# Reshaping a nanobody against a PadR family regulator

The surface this nanobody covers on its target, a PadR family transcriptional regulator from Knoellia sinensis, spans helices, strands and loops bearing acidic, basic and aromatic side chains. All structures and changes in binding here are computed, not measured.

Target sequence: MREDRQSQWLKGVLDLAVLAALSREESAYGYTLMASLGEFGFEGIKGGTIYPLLGRLEDEGLVKSEWVTGDAGPPRKYFWLTAAGRAELDAGRDGWRTFSQSMTTALEG

Starting binder: QVQLVESGGGLVQVGGSLRLSCVVSGSISSKYLIGWYRQAPGKRREMVADIDADGIRYYAGSVKGRFTISRDNAKKTSYLQMNNVKPEDTGVYYCRLSSAGVYWGQGTQVTVSS

Numbering runs sequentially along each chain, not by an antibody scheme. Each mutant is compared with its parent, the best design so far.

## 1. L33->A and D50->P

Binder L33 rests against target Y29, and D50 hydrogen-bonds to target Y78. What do these substitutions do to predicted affinity?

They lower it sharply, and no reliable complex emerges. Proline cannot keep the hydrogen bond and may distort the backbone, though alanine could contribute too.

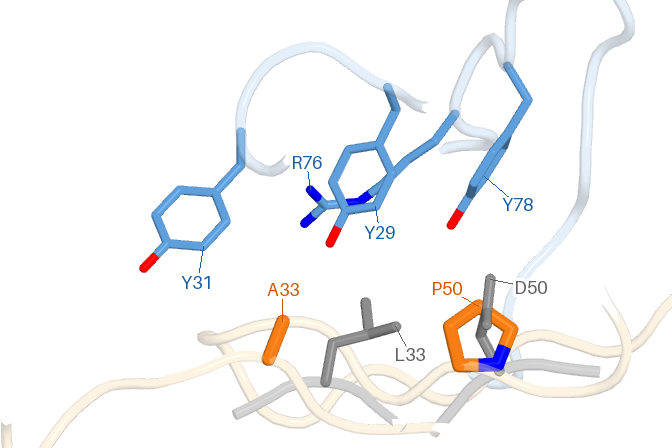
D50->P and L33->A, old side chains gray and new orange, with target Y29, Y31, R76 and Y78 in blue. These views use one predicted model apiece and draw its polar contacts as dashes; the text follows the consensus of the predictions, so the two can differ.

## 2. Y58->F and Y59->F

Binder Y58 lies against target V68, T69, G70 and R76 and hydrogen-bonds to the P74 backbone; Y59 grazes target V68 and T69. Would skipping this mutant mean missing a better binder?

No, predicted binding is about the same, so the parent stays. F58 keeps the packing and reaches target P75, while F59 forms a backbone hydrogen bond with target T69. The Y58 hydroxyl seems dispensable.

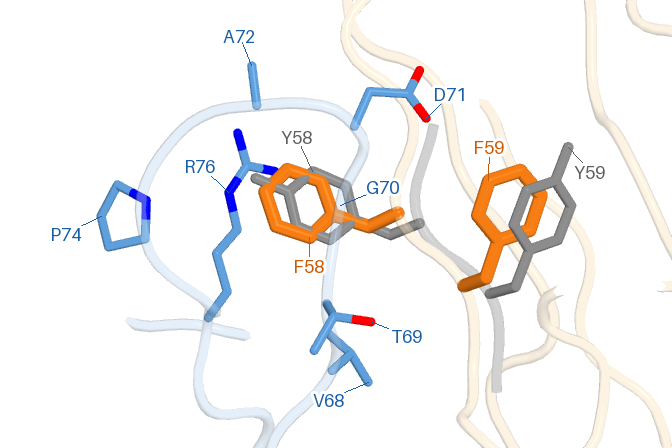
Y58->F and Y59->F with target V68, T69, G70, P74 and R76.

## 3. Y59->L, R96->I and S98->R

Binder R96 hydrogen-bonds to the target backbone at E25 and S27. Y59 grazes target V68 and T69, and S98 grazes target T32. Do these substitutions weaken the interaction?

No, the modelled interaction is essentially unaffected, and the parent stays. I96 packs against target E25, while R98 salt-bridges to it and bonds to the S27 backbone, apparently taking over the old arginine's role.

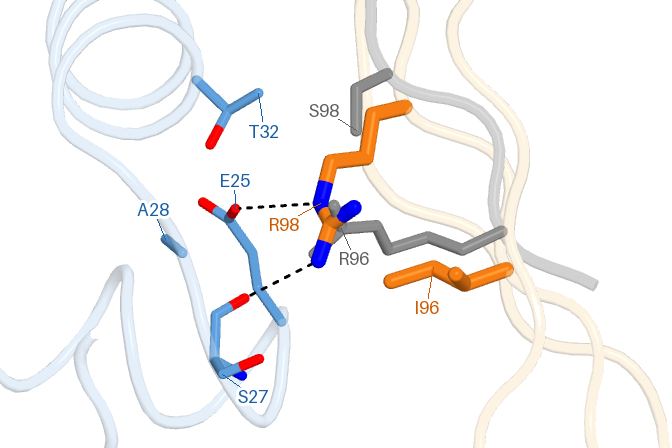
S98->R and R96->I with target E25, S27 and T32.

## 4. I56->V, S98->F and A100->P

Binder I56 rests on target A72, S98 skims target T32, and A100 skims target A35 and E39. Does this mutant become less sticky?

No, it is predicted to be much stickier and becomes the parent. F98 packs against target T32 and A35, and P100 against target E39, while V56 loosens its contact. Better coverage of this helix probably helps, though no substitution is tested alone.

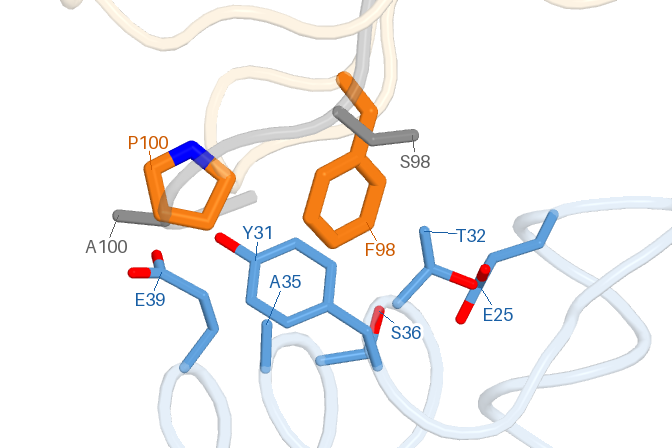
S98->F and A100->P with target T32, A35 and E39.

## 5. L33->Y and D50->T

In this parent, L33 contacts target Y31, while D50 salt-bridges to target R76 and hydrogen-bonds to Y78. What happens to affinity?

Predicted affinity falls steeply, with no dependable binding arrangement. Threonine's lack of charge, tyrosine's bulk or both may be responsible.

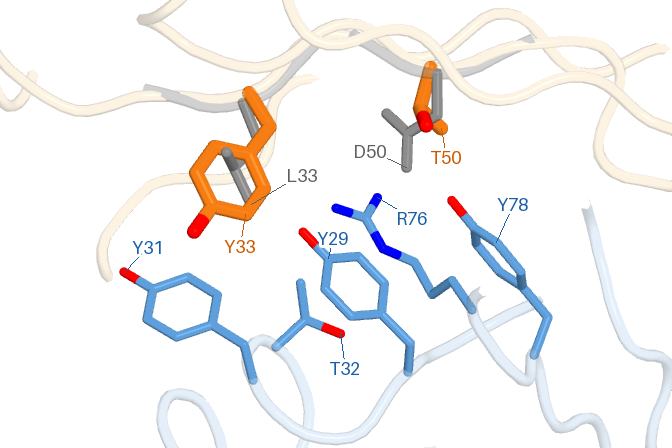
L33->Y and D50->T, overlaid on the parent's pose, with target Y29, Y31, R76 and Y78.

## 6. D50->E, R57->Q and Y58->L

Binder D50 engages target R76 and Y78, R57 holds target D71 through a salt bridge and backbone hydrogen bonds, and Y58 covers target V68 through G70. Would dropping this mutant forfeit a better binder?

No, predicted binding declines greatly, and the binder's placement is uncertain. Lengthening the acid, removing a positive charge and losing a ring could each disturb the fit.

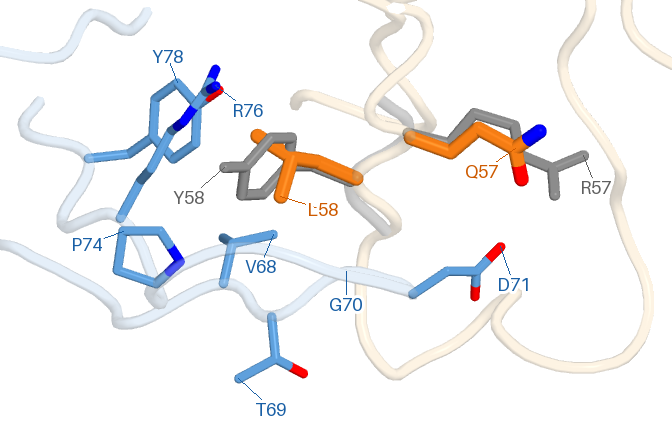
Y58->L and R57->Q with target V68, T69, G70, D71 and R76.

## 7. L33->N and P100->G

Binder L33 touches target Y31, and P100 rests on target E39. Does this pair weaken the interaction?

No, computed binding hardly changes, and the parent stays. N33 hydrogen-bonds to target Y29, G100 only brushes the helix, and F98 picks up target Y31. The new contacts may offset lost packing.

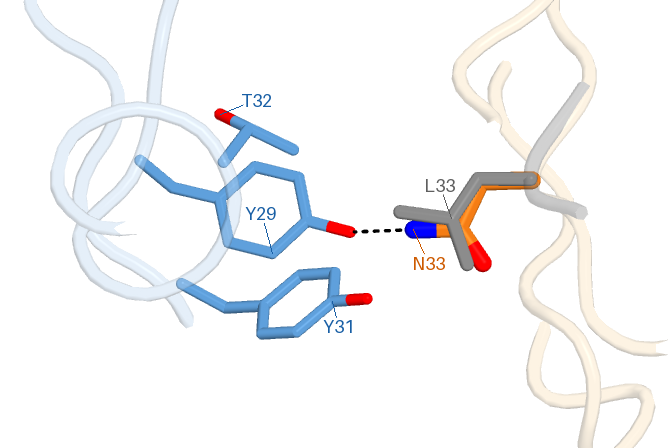
L33->N with target Y29, Y31 and T32.

## 8. R57->T and F98->I

Binder R57 pairs with target D71, and F98 covers target T32 and A35. Is this mutant less sticky?

Yes, it is predicted to be far less sticky, with no trustworthy complex. Threonine cannot form the salt bridge, and branched isoleucine may suit the helix less than a flat ring does.

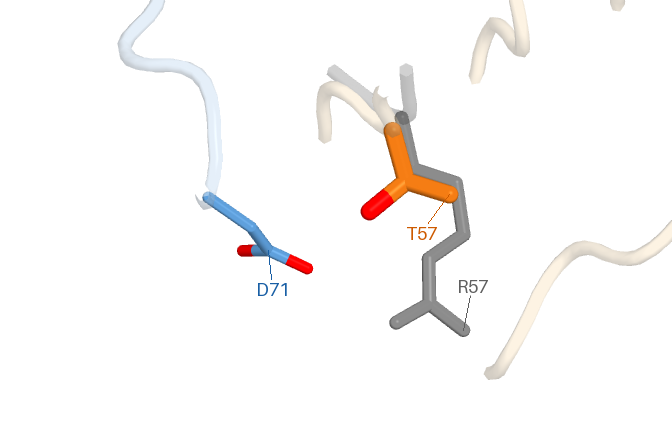
R57->T with target D71.

## 9. Y59->I, R96->Y and F98->N

Binder Y59 grazes target V68 and T69, R96 bonds to the target's E25 and S27 backbone, and F98 covers target T32 and A35. How does affinity respond?

Predicted affinity drops sharply, and no clear binding mode remains. Losing both the positive charge near target E25 and the ring against the helix is a plausible cause.

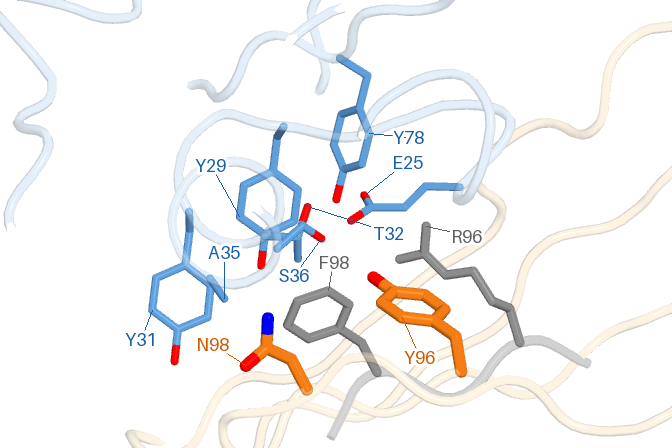
F98->N and R96->Y with target E25, T32 and A35.

## 10. V56->L and Y58->A

Binder V56 brushes target D71 and A72, while Y58 lies across target V68 through G70 and R76. Would omitting this pair lose a better binder?

No, expected binding is far poorer, without a reliable complex. Since phenylalanine is tolerated at 58, removal of the ring is the likelier cause.

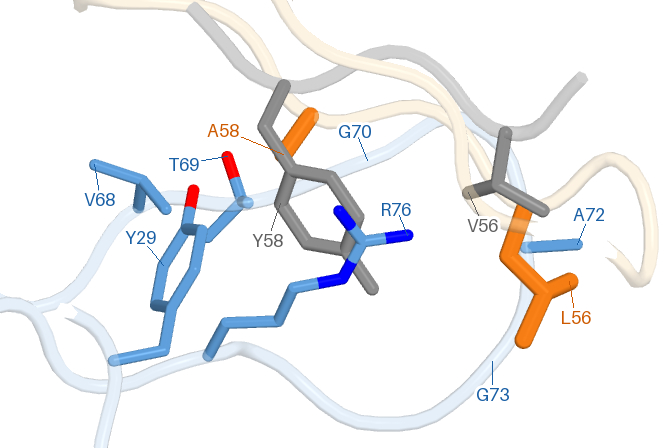
Y58->A and V56->L with target V68, T69, G70, A72 and R76.

## 11. V56->T and R57->T

Binder V56 lightly contacts target D71 and A72, and R57 salt-bridges to that same D71. Do the threonines weaken the interaction?

Yes, the predicted interaction weakens greatly, leaving the placement unresolved. Mutant 8 shares R57->T, which points to the lost salt bridge without isolating it.

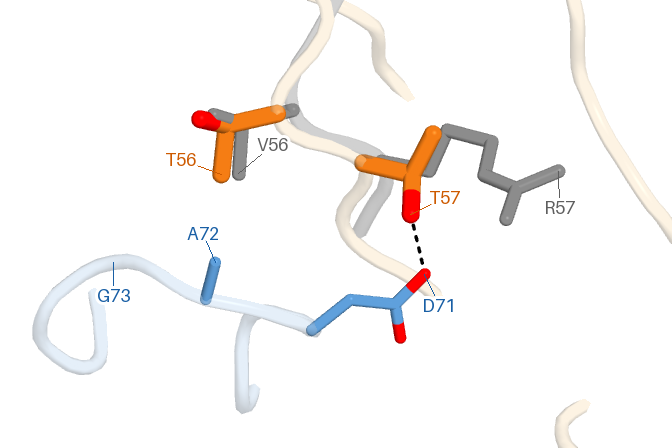
R57->T and V56->T with target D71, A72 and G73.

## 12. D52->Y and V56->Y

Binder D52 salt-bridges to target R76, and V56 skims target D71 and A72. Do the tyrosines make the binder less sticky?

Yes, much less in the prediction, which finds no convincing complex. A charge pair is removed, and the large rings may crowd the target loop.

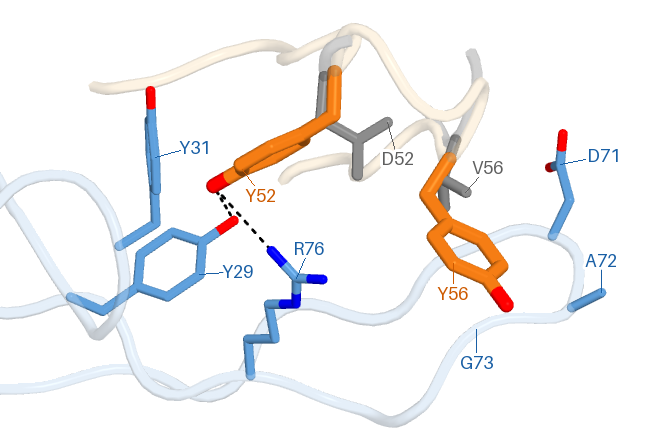
D52->Y and V56->Y with target D71, A72 and R76.

## 13. Y59->M and G101->K

Binder Y59 grazes target V68 and T69, while G101 has no lasting target contact. What does this pair do to affinity?

It raises predicted affinity, and the mutant becomes the parent. M59 still only grazes, and K101 brushes target E39. Elsewhere, F98 gains packing against target E25, and P100 against target A35. Lysine may complement the acidic surroundings, though no salt bridge appears.

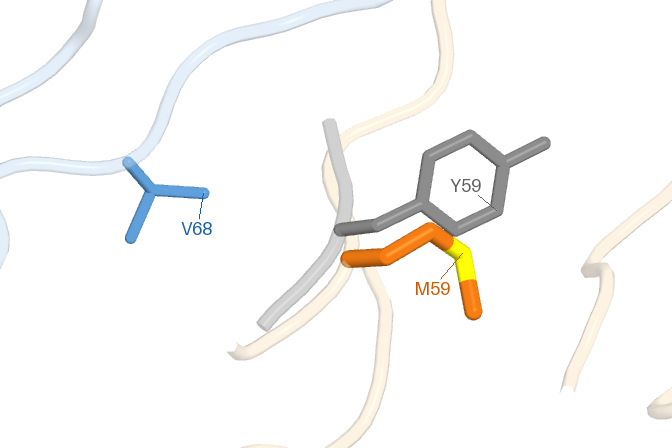
Y59->M with target V68.

## 14. A53->P and R96->K

Binder A53 makes no persistent target contact, and R96 hydrogen-bonds to the target's E25 and S27 backbone. Would passing over this mutant mean missing a better binder?

Yes, it is predicted to bind better and becomes the parent. K96 keeps those bonds and adds packing against target E25, although D50 loses its salt bridge to target R76. P53 still lacks steady contact but might stiffen its loop; either substitution could be helping.

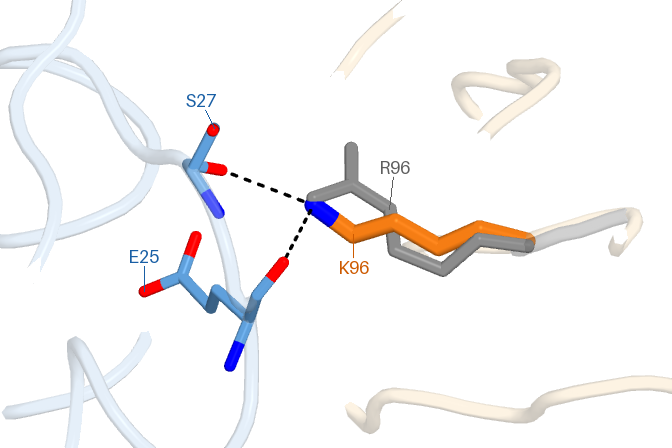
R96->K with target E25 and S27.

## 15. L33->Y and M59->Y

Binder L33 rests against target Y31, and M59 skims target V68 and T69. Do these substitutions weaken the interaction?

Yes, the modelled interaction weakens. Yet Y33 packs against target Y29 and Y31 and hydrogen-bonds to Y29, while Y59 keeps its light contact. The contacts do not explain the decline.

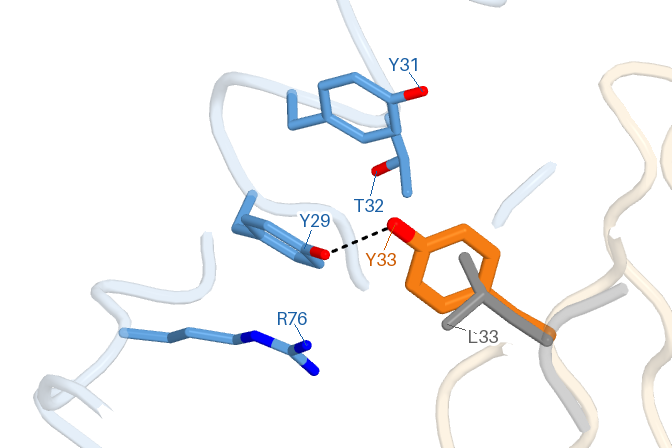
L33->Y with target Y29, Y31, T32 and R76.

## 16. D50->W, V56->R and F98->D

Binder D50 hydrogen-bonds to target Y78, V56 rests on target A72, and F98 covers target E25, T32 and A35. Does the binder become less sticky?

Yes, predicted binding is far weaker, with no dependable arrangement. Tryptophan and arginine may crowd their sites, and aspartate may be repelled by target E25.

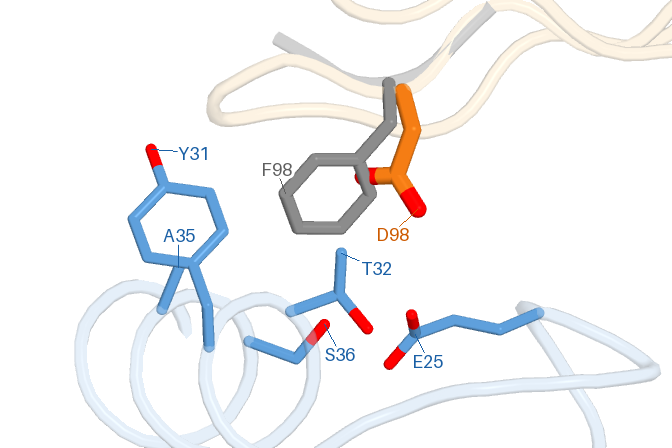
F98->D, overlaid on the parent's pose, with target E25, T32 and A35.

## 17. G55->K and F98->S

Binder G55 just reaches target D71, and F98 lies against target E25, T32 and A35. What becomes of affinity?

Predicted affinity falls greatly, and no reliable complex emerges. Losing the ring probably hurts, but the starting design docks with serine at 98, so lysine may also strain the turn at 55.

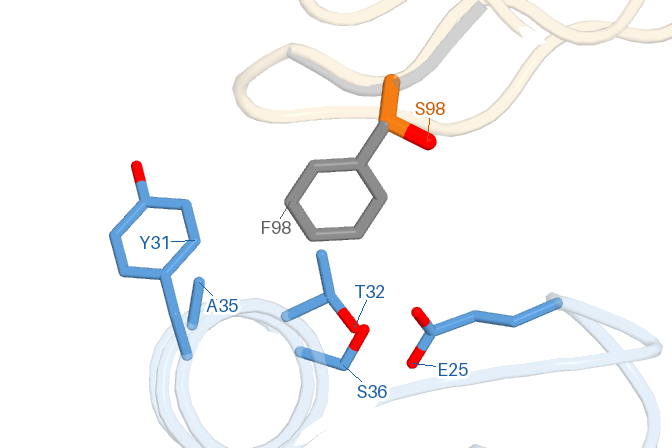
F98->S with target E25, T32 and A35.

## What the predictions favor

The best design is mutant 14, predicted to bind far better than the start. It carries A53->P, I56->V, Y59->M, R96->K, S98->F, A100->P and G101->K.

Final sequence: QVQLVESGGGLVQVGGSLRLSCVVSGSISSKYLIGWYRQAPGKRREMVADIDPDGVRYMAGSVKGRFTISRDNAKKTSYLQMNNVKPEDTGVYYCKLFSPKVYWGQGTQVTVSS

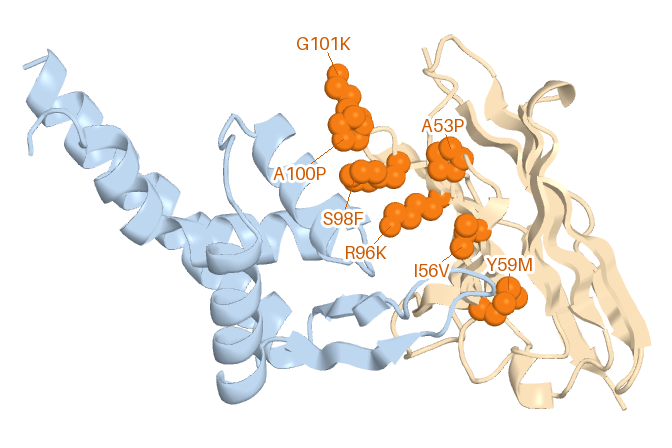
The final complex, target pale blue and binder pale orange, with side chains that differ from the start as orange spheres.

Every mutant combines substitutions, so preferences at single positions are inferences. In the binder's CDR2 loop, the predictions favor aspartates at 50 and 52 facing target Y78 and R76, arginine at 57 for target D71, and an aromatic ring at 58 across target V68 through G70.

In CDR3, they favor a positive hydrogen-bond donor such as K96 near target E25 and S27, with F98 and the more replaceable P100 against the target helix. Binder framework residues Y37, R44, R45, M47 and W104 also contact the target but are never varied.

The predictions argue against replacing CDR2's charged residues or removing the rings at 58 and 98. Nor do they favor tyrosine at 33, despite its extra contacts.